Client: My target is the bacterial enzyme 6-carboxy-5,6,7,8-tetrahydropterin synthase. The site spans strands, loops and neighbouring helices, and I have a 74-residue minibinder for it.

The target sequence is: MFEIEIDRSFSAAHQLRGYNGDCCKLHGHNYKITVTVRSSELDEIGIALDFKKLKAELDALLAEYDHSNLSELADFQAVNPTSENLARTIYRKISEKMNGGTIRVHRVRVGESDHSAVTYFED

The starting binder is: QEEEEEEEEFENYTEADIRRKEEFVREAEQFLRQGEGGANDPEDRREFREIIQAFKDFIARWYRYRRRRRRRRR

This is the structural model for those sequences.
């Protein structure tokens, strides 16, 4: 079993709603996204997963979030763009792009600072 | 290599995407001028300004990239 891991960064803003209806402060973070993929097989040249493909799919997904206000995006109209919801949303979207055969997305980590992160995974 | 890296960076962003980011920057700068965008903590305010500056720098780099692409088309 192999684990393949990449990271990417993006900058975004968000507003959190709902605690008392009043808090709409606009915040910004430099997010670090770490995606871990598992594979049980190697291809004929000994590669479990092409890093370029995983990077390209993650970059395409994150481009919608990058340099934007996450609270205005469709993905975050029913839920706040918390690190937890961001991790779960990214996990599910990248899984739709990458899962197949012996390849499965294992976990997505969303770091909102050097000292704080949330990891989402499904078993 | 520099052109390939630049193409990879910007290929996922359309002009419409950039215009939305420009609109957000204008709104965010208005929040900062009003003193509401960065909370009361000076460090939080500074960090938010740095994020906004990163947005502006990215937008500028995208326009420079597009200008170079147009010069190469005939």
């Amino acid at each position: 079993m192999f684990e393949i891991e990449i990271d990417r960064s993006f900058s975004a803003a968000h507003q959190l709603r709902g605690y008392n209806g009043d808090c709409c402060k606009l915040h910004g973070h430099n997010y670090k996204i770490t995606v871990t993929v598992r594979s049980s097989e190697l291809d004929e040249i000994g590669i479990a997963l092409d890093f370029k493909k995983l990077k390209a799919e993650l970059d395409a997904l994150l481009a919608e979030y990058d340099h934007s206000n996450l609270s205005e995006l469709a993905d975050f109209q029913a839920v706040n763009p918390t690190s937890e919801n961001l991790a779960r949303t990214i996990y599910r979207k990248i899984s739709e792009k990458m899962n197949g055969g012996t390849i499965r997305v294992h976990r997505v980590r969303v770091g909102e600072s050097d000292h704080s992160a949330v990891t989402y995974f499904e078993d | 290599q520099e052109e390939e890296e630049e193409e990879e960076e910007f290929e996922n962003y359309t002009e419409a995407d950039i215009r939305r980011k420009e609109e957000f920057v204008r709104e965010a700068e208005q929040f900062l001028r009003q003193g509401e965008g960065g909370a009361n903590d000076p460090e939080d305010r500074r960090e938010f300004r740095e994020i906004i500056q990163a947005f502006k720098d990215f937008i500028a780099r995208w326009y420079r990239y597009r200008r170079r692409r147009r010069r190469r088309r005939r």

Consultant: Every structure and binding outcome here is a computed prediction, and none is a measurement. The binder's second and third helices face the target around Ser11 to Ala13, Leu26 to Gly28 and Asp66 to Asn69, while a binder loop reaches target Ala60 and Ala63. Each mutant is compared with the baseline, meaning the best design so far.

Client: Is it true that Gly38Val would leave binding unaffected?

Consultant: No, binding is predicted to rise. Gly38, in a binder loop, has no lasting contact, and valine only grazes target Lys25 and Leu26. However, binder Gly37 and Ala39 gain backbone hydrogen bonds to the backbone of target Leu26, and Ala39 settles against target His27. Valine is less flexible than glycine, so it may hold the loop in a suitable shape. This mutant becomes the baseline.

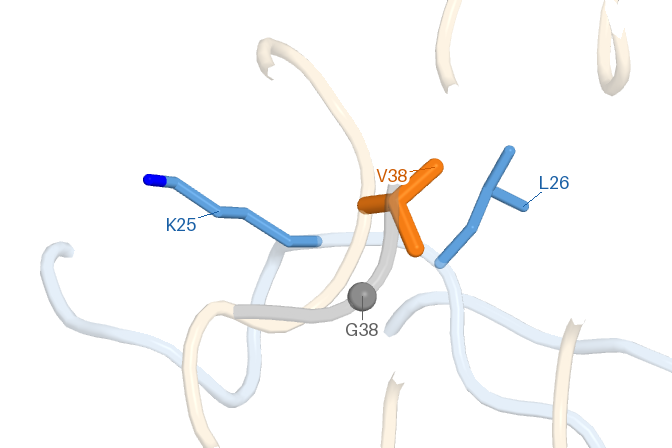
Gly38Val beside target Lys25 and Leu26, with the old side chain gray, the new one orange and target residues blue. The close-ups each come from a single predicted structure, whose polar contacts are dashed; some don't hold up in repeat predictions, and the text doesn't count them.

Client: How would you characterise the impact of Lys21Arg on the bound state?

Consultant: The modelled bound state is stabilised. From the binder's second helix, lysine rests against target His67 and hydrogen-bonds to the backbone of Asp66. Arginine keeps both contacts and adds bonds to the target backbone at Ala63, Glu64 and His67. Its broad guanidinium group can serve several carbonyls at once, which probably outweighs binder Tyr13 losing hold of target Asp66. Arg21 is carried forward.

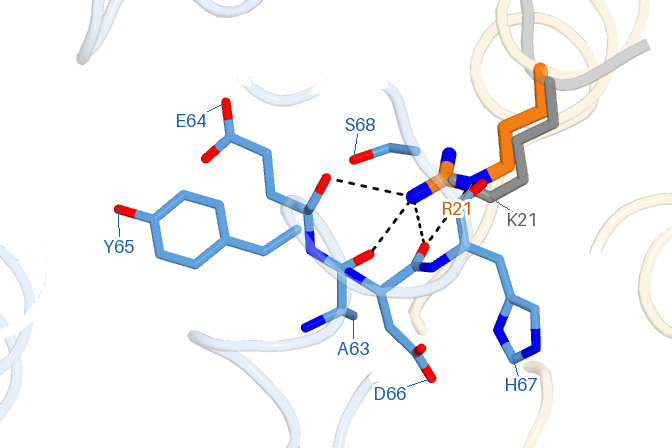
Lys21Arg with target residues Ala63 through Ser68.

Client: Would a mutant with Ala39Val, Phe48Pro and Ile51Val bind more weakly than the baseline, or more strongly?

Consultant: Far more weakly, by prediction. In the binder's third helix, Phe48 lies against target Leu26 and His27, whereas proline keeps neither contact. Binder Ile51 meets target Gly28 and His29, but valine only brushes Gly28. Binder Val39 keeps the backbone bond while trading target His27 for Lys25, and the binder sits differently overall. Proline disrupting the helix is a plausible cause, though the replacements are not separated. None is kept.

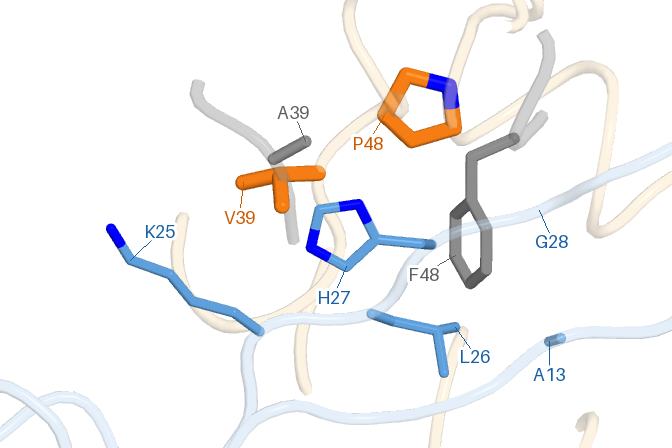
Ala39Val and Phe48Pro with target Ala13 and Lys25 through Gly28.

Client: What is the net effect of Phe58Asn on binding?

Consultant: A large predicted loss. Both side chains reach target His67 from the third helix, but a small amide probably replaces an aromatic face poorly. Elsewhere, binder Asn12, Tyr13 and Arg21 lose contacts with target Ala60 or Ala63, and new ones to target Asn30 and His67 apparently do not compensate. Phe58 stays.

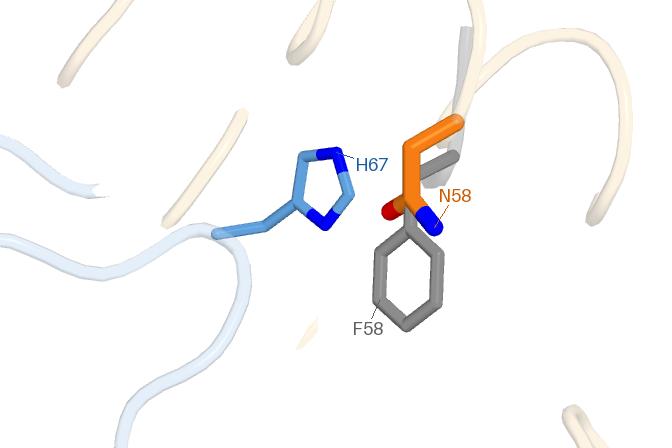
Phe58Asn beside target His67.

Client: What consequence does Phe58Ser have?

Consultant: Computed binding becomes much weaker. The binder cannot be placed reliably, so there are no new contacts to interpret. Serine, like asparagine, is small and polar, which suggests that target His67 favours a large nonpolar neighbour here. The baseline stands.

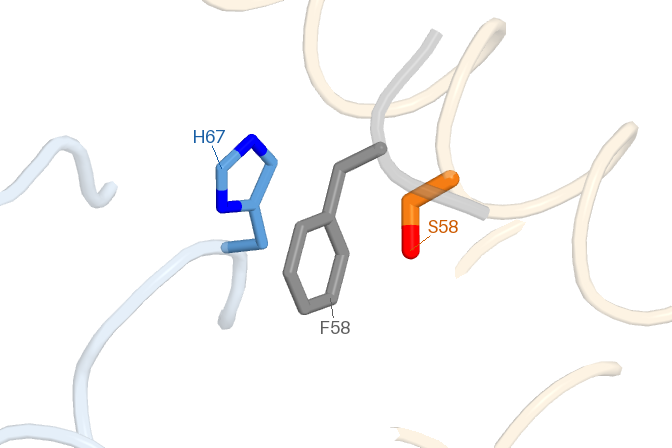
Phe58Ser with target His67.

Client: Would Ala39Pro leave binding unaffected?

Consultant: Yes, essentially unaffected in the prediction. Proline still meets target His27 but, lacking an amide hydrogen, gives up the backbone bond to target Leu26. Binder Asp44 also loses its packing against His27. A stiffer loop might offset these losses. The replacement is not adopted from this mutant.

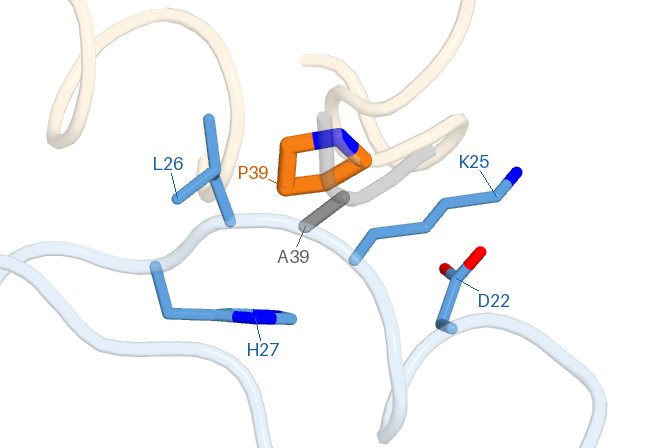
Ala39Pro with target Asp22, Lys25, Leu26 and His27.

Client: How do Asn12Tyr, Ala39Pro and Glu47Gln together affect the bound state?

Consultant: It is predicted to be stabilised. In the binder loop, Asn12 touches target Ala60 and Ala63, and the larger tyrosine extends along that helix to Asp59. In the binder's third helix, Glu47 has no stable partner, whereas glutamine, which can donate a hydrogen bond, engages the backbone of target Gly28. Pro39 behaves as before. Since it is neutral alone, the gain probably involves one or both of the others. All three enter the baseline.

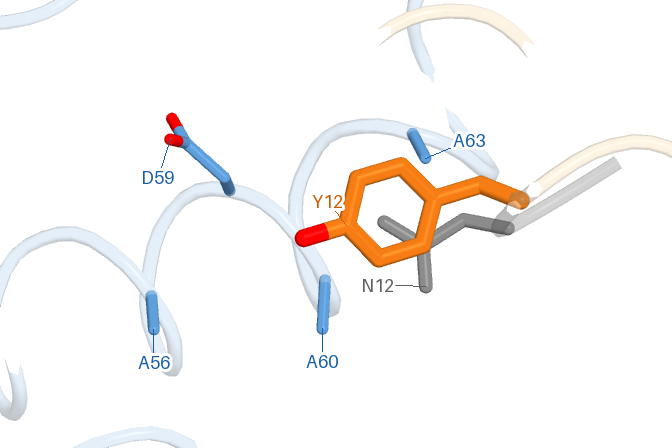
Asn12Tyr with target Ala56, Asp59, Ala60 and Ala63.

Client: Would the Tyr13Leu mutant be a weaker binder or a stronger one?

Consultant: Weaker, the prediction suggests. Leucine preserves this loop position's contact with target Ala63, but loses the hydrogen bond that tyrosine now makes to that residue's backbone. The missing hydroxyl may explain the drop, despite an added contact between binder Arg21 and target Ser68. Tyr13 stays.

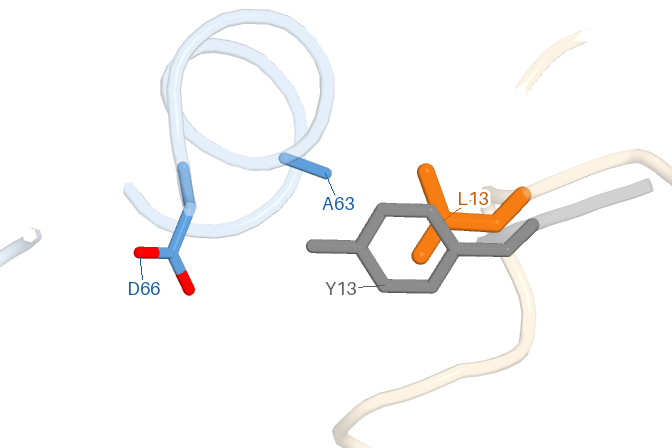
Tyr13Leu with target Ala63 and Asp66.

Client: What is the net effect of altering the baseline with Arg21Gln?

Consultant: A large net loss in computed binding. Glutamine still touches target His67 and bonds to the backbone of Asp66, but the backbone bonds to Ala63, Glu64 and His67 disappear. Binder Tyr12 also leaves target Ala63, and binder Tyr13 moves its hydrogen bond to Asp66. Like lysine, glutamine seems unable to span this stretch of backbone. Arg21 stays.

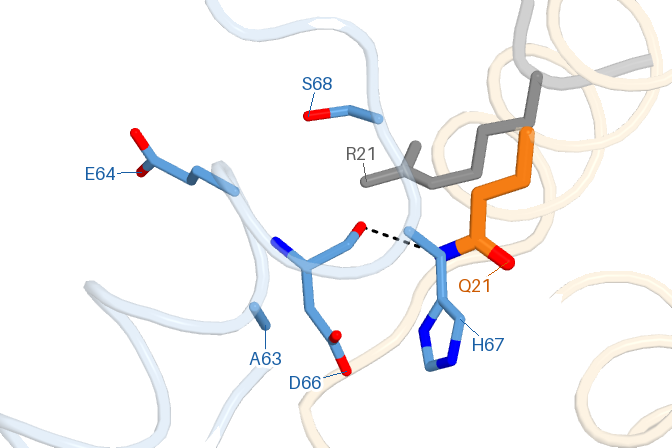
Arg21Gln with target Ala63, Glu64, Asp66, His67 and Ser68.

Client: What does Ala54Ser do to binding?

Consultant: Predicted binding is about unchanged. Alanine, in the third helix, only skims target His67, and serine adds a faint touch on target Ser11. Binder Phe55 loses its contact with Ser11, and binder Glu9 comes near the similarly charged target Asp66, with no evident net cost. The baseline keeps alanine.

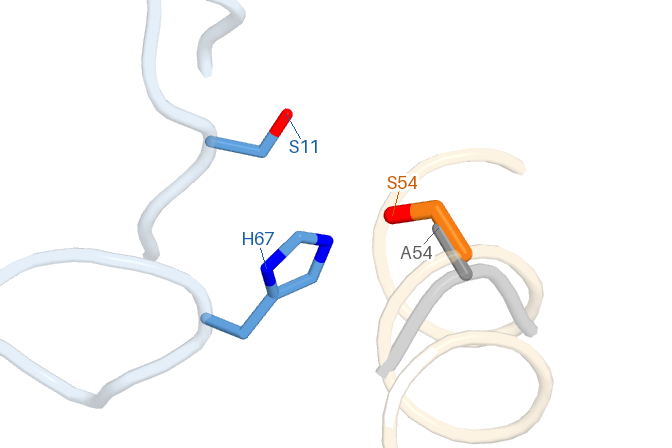
Ala54Ser with target Ser11 and His67.

Client: Is binding unaffected when Arg20Pro, Asp44Glu and Ala54Ser are combined?

Consultant: Yes, it is expected to stay much the same. Binder position 20 has no persistent target contact either way, either acid at 44 grazes target His27, and Ser54 again brushes target Ser11 and His67. Proline often disturbs a helix, and the contacts do not explain why the second helix tolerates it. None of these is kept.

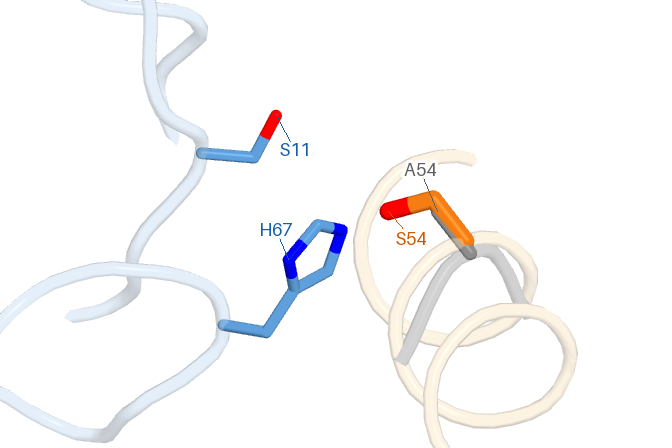
Ala54Ser in the combined mutant, with target Ser11 and His67.

Client: How would you describe the impact of Phe31Met on the bound state?

Consultant: Its computed stability is essentially unaltered. Both side chains lean on target Leu26 from the second helix, so hydrophobic contact seems sufficient without a ring. Phe31 remains.

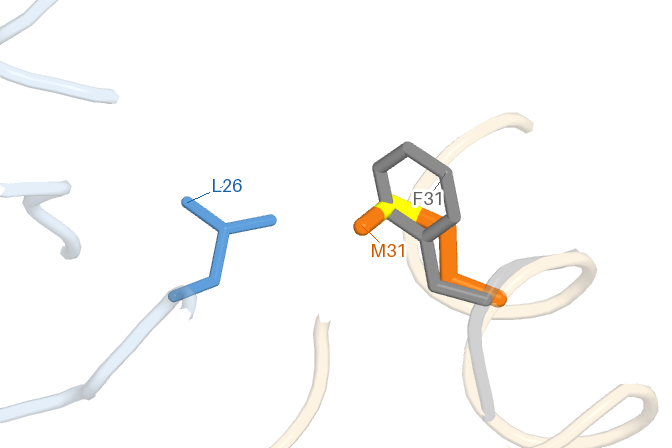
Phe31Met beside target Leu26.

Client: Would Phe48Gln bind more weakly or more strongly?

Consultant: Much more weakly, as modelled. Glutamine retains target Leu26 but not His27, and the binder repositions. Binder Phe24 loses target Ala13, while binder Phe31 and Gly37 lose Leu26, although Ile51 of the binder moves onto Leu26 and His27. A polar amide probably suits this hydrophobic cluster poorly. The baseline is unchanged.

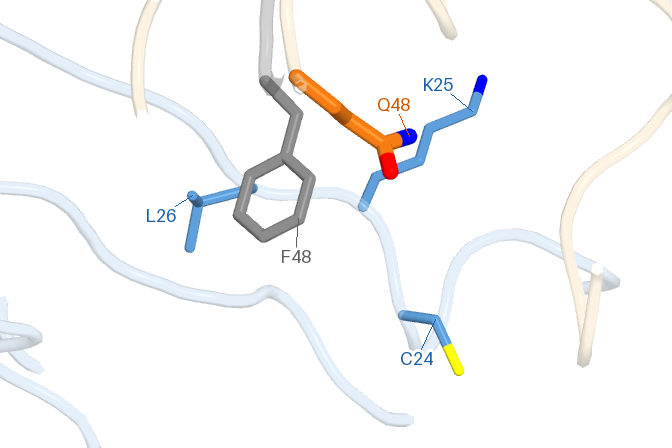
Phe48Gln with target Cys24, Lys25 and Leu26, the old binder overlaid on the new pose.

Client: And the net effect of Phe48Tyr?

Consultant: A large loss is predicted. Tyrosine keeps target Leu26 and loses His27, and binder Tyr13 loses its bond to target Ala63. The added hydroxyl may be crowded or costly to bury, though the contacts alone do not explain so large a drop. Phe48 stays.

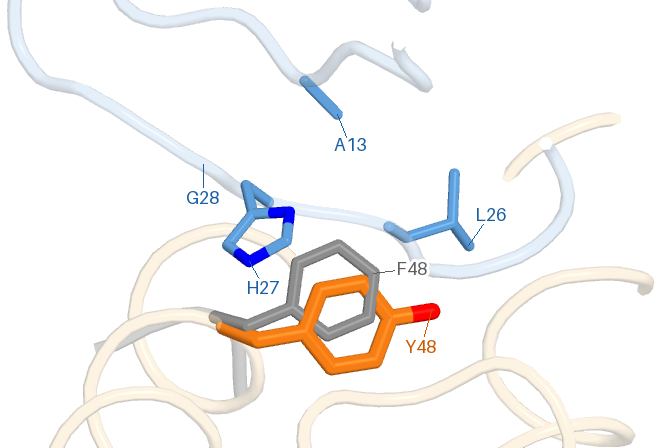
Phe48Tyr with target Ala13, Leu26, His27 and Gly28.

Client: What consequence does Phe48Leu have?

Consultant: Practically none for predicted binding. Leucine also keeps target Leu26 and loses His27, while binder Asp44 and Gln47 gain contacts with target His27 and Gly28, respectively. Losing His27 therefore cannot by itself explain the glutamine and tyrosine results, and a wholly nonpolar side chain seems to matter more. The baseline retains phenylalanine.

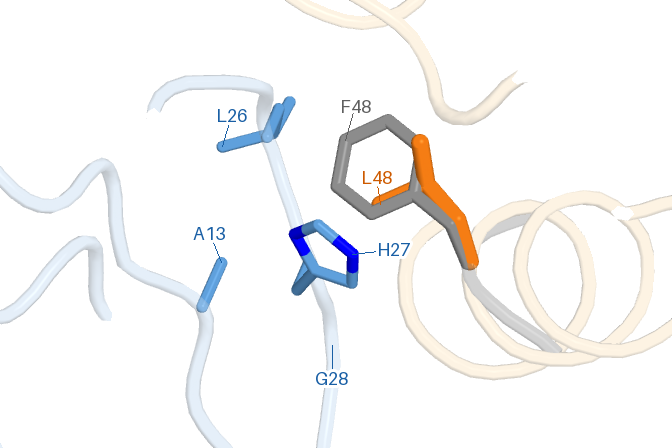
Phe48Leu with target Ala13, Leu26, His27 and Gly28.

Client: Is it true that Asp44Thr would leave binding unaffected?

Consultant: No, binding is predicted to drop. Both residues make only glancing contact with target His27 from the third helix, so the contacts offer no explanation. Asp44 stays.

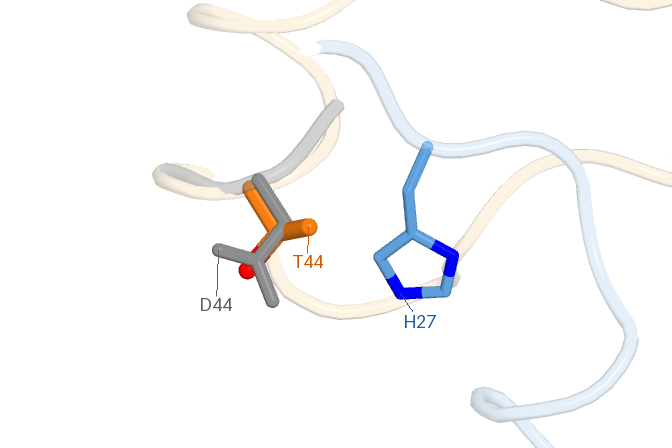
Asp44Thr beside target His27.

Client: Which design comes out best overall?

Consultant: The one carrying Asn12Tyr, Lys21Arg, Gly38Val, Ala39Pro and Glu47Gln. It is predicted to bind far better than the start, with a confidently modelled interface in which binder Asn40 also hydrogen-bonds to target Asp22 and Lys25.

Its sequence is: QEEEEEEEEFEYYTEADIRRREEFVREAEQFLRQGEGVPNDPEDRRQFREIIQAFKDFIARWYRYRRRRRRRRR

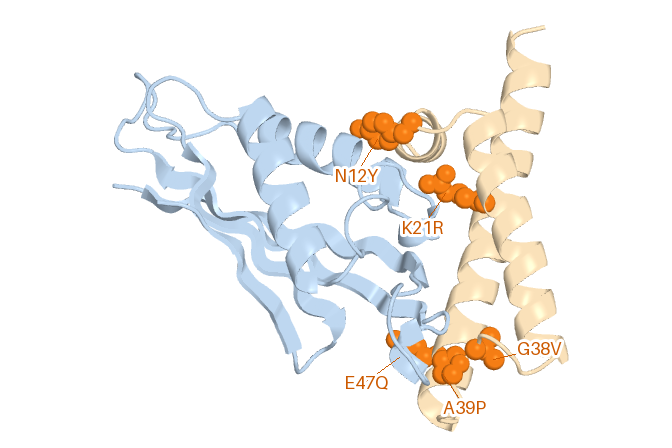
The whole final complex, with the target pale blue, the binder pale orange and side chains that differ from the start as orange spheres.

Client: What does this target want from a binder?

Consultant: The predictions favour hydrogen bonds to its exposed backbone, from binder Arg21 around target Ala63 to His67, from binder Tyr13 to Ala63, and from the loop carrying Val38 to target Leu26. Binder Tyr12 and Gln47 are supported only as a group with Pro39.

They also favour hydrophobic cover for target Leu26 and His67: phenylalanine or leucine at binder position 48, phenylalanine or methionine at 31, and phenylalanine at 58. Binder Phe24 and Phe55 share that surface, though no mutant probes them. They argue against lysine or glutamine at 21, leucine at 13, threonine at 44, small polar residues at 58, and glutamine, tyrosine or probably proline at 48.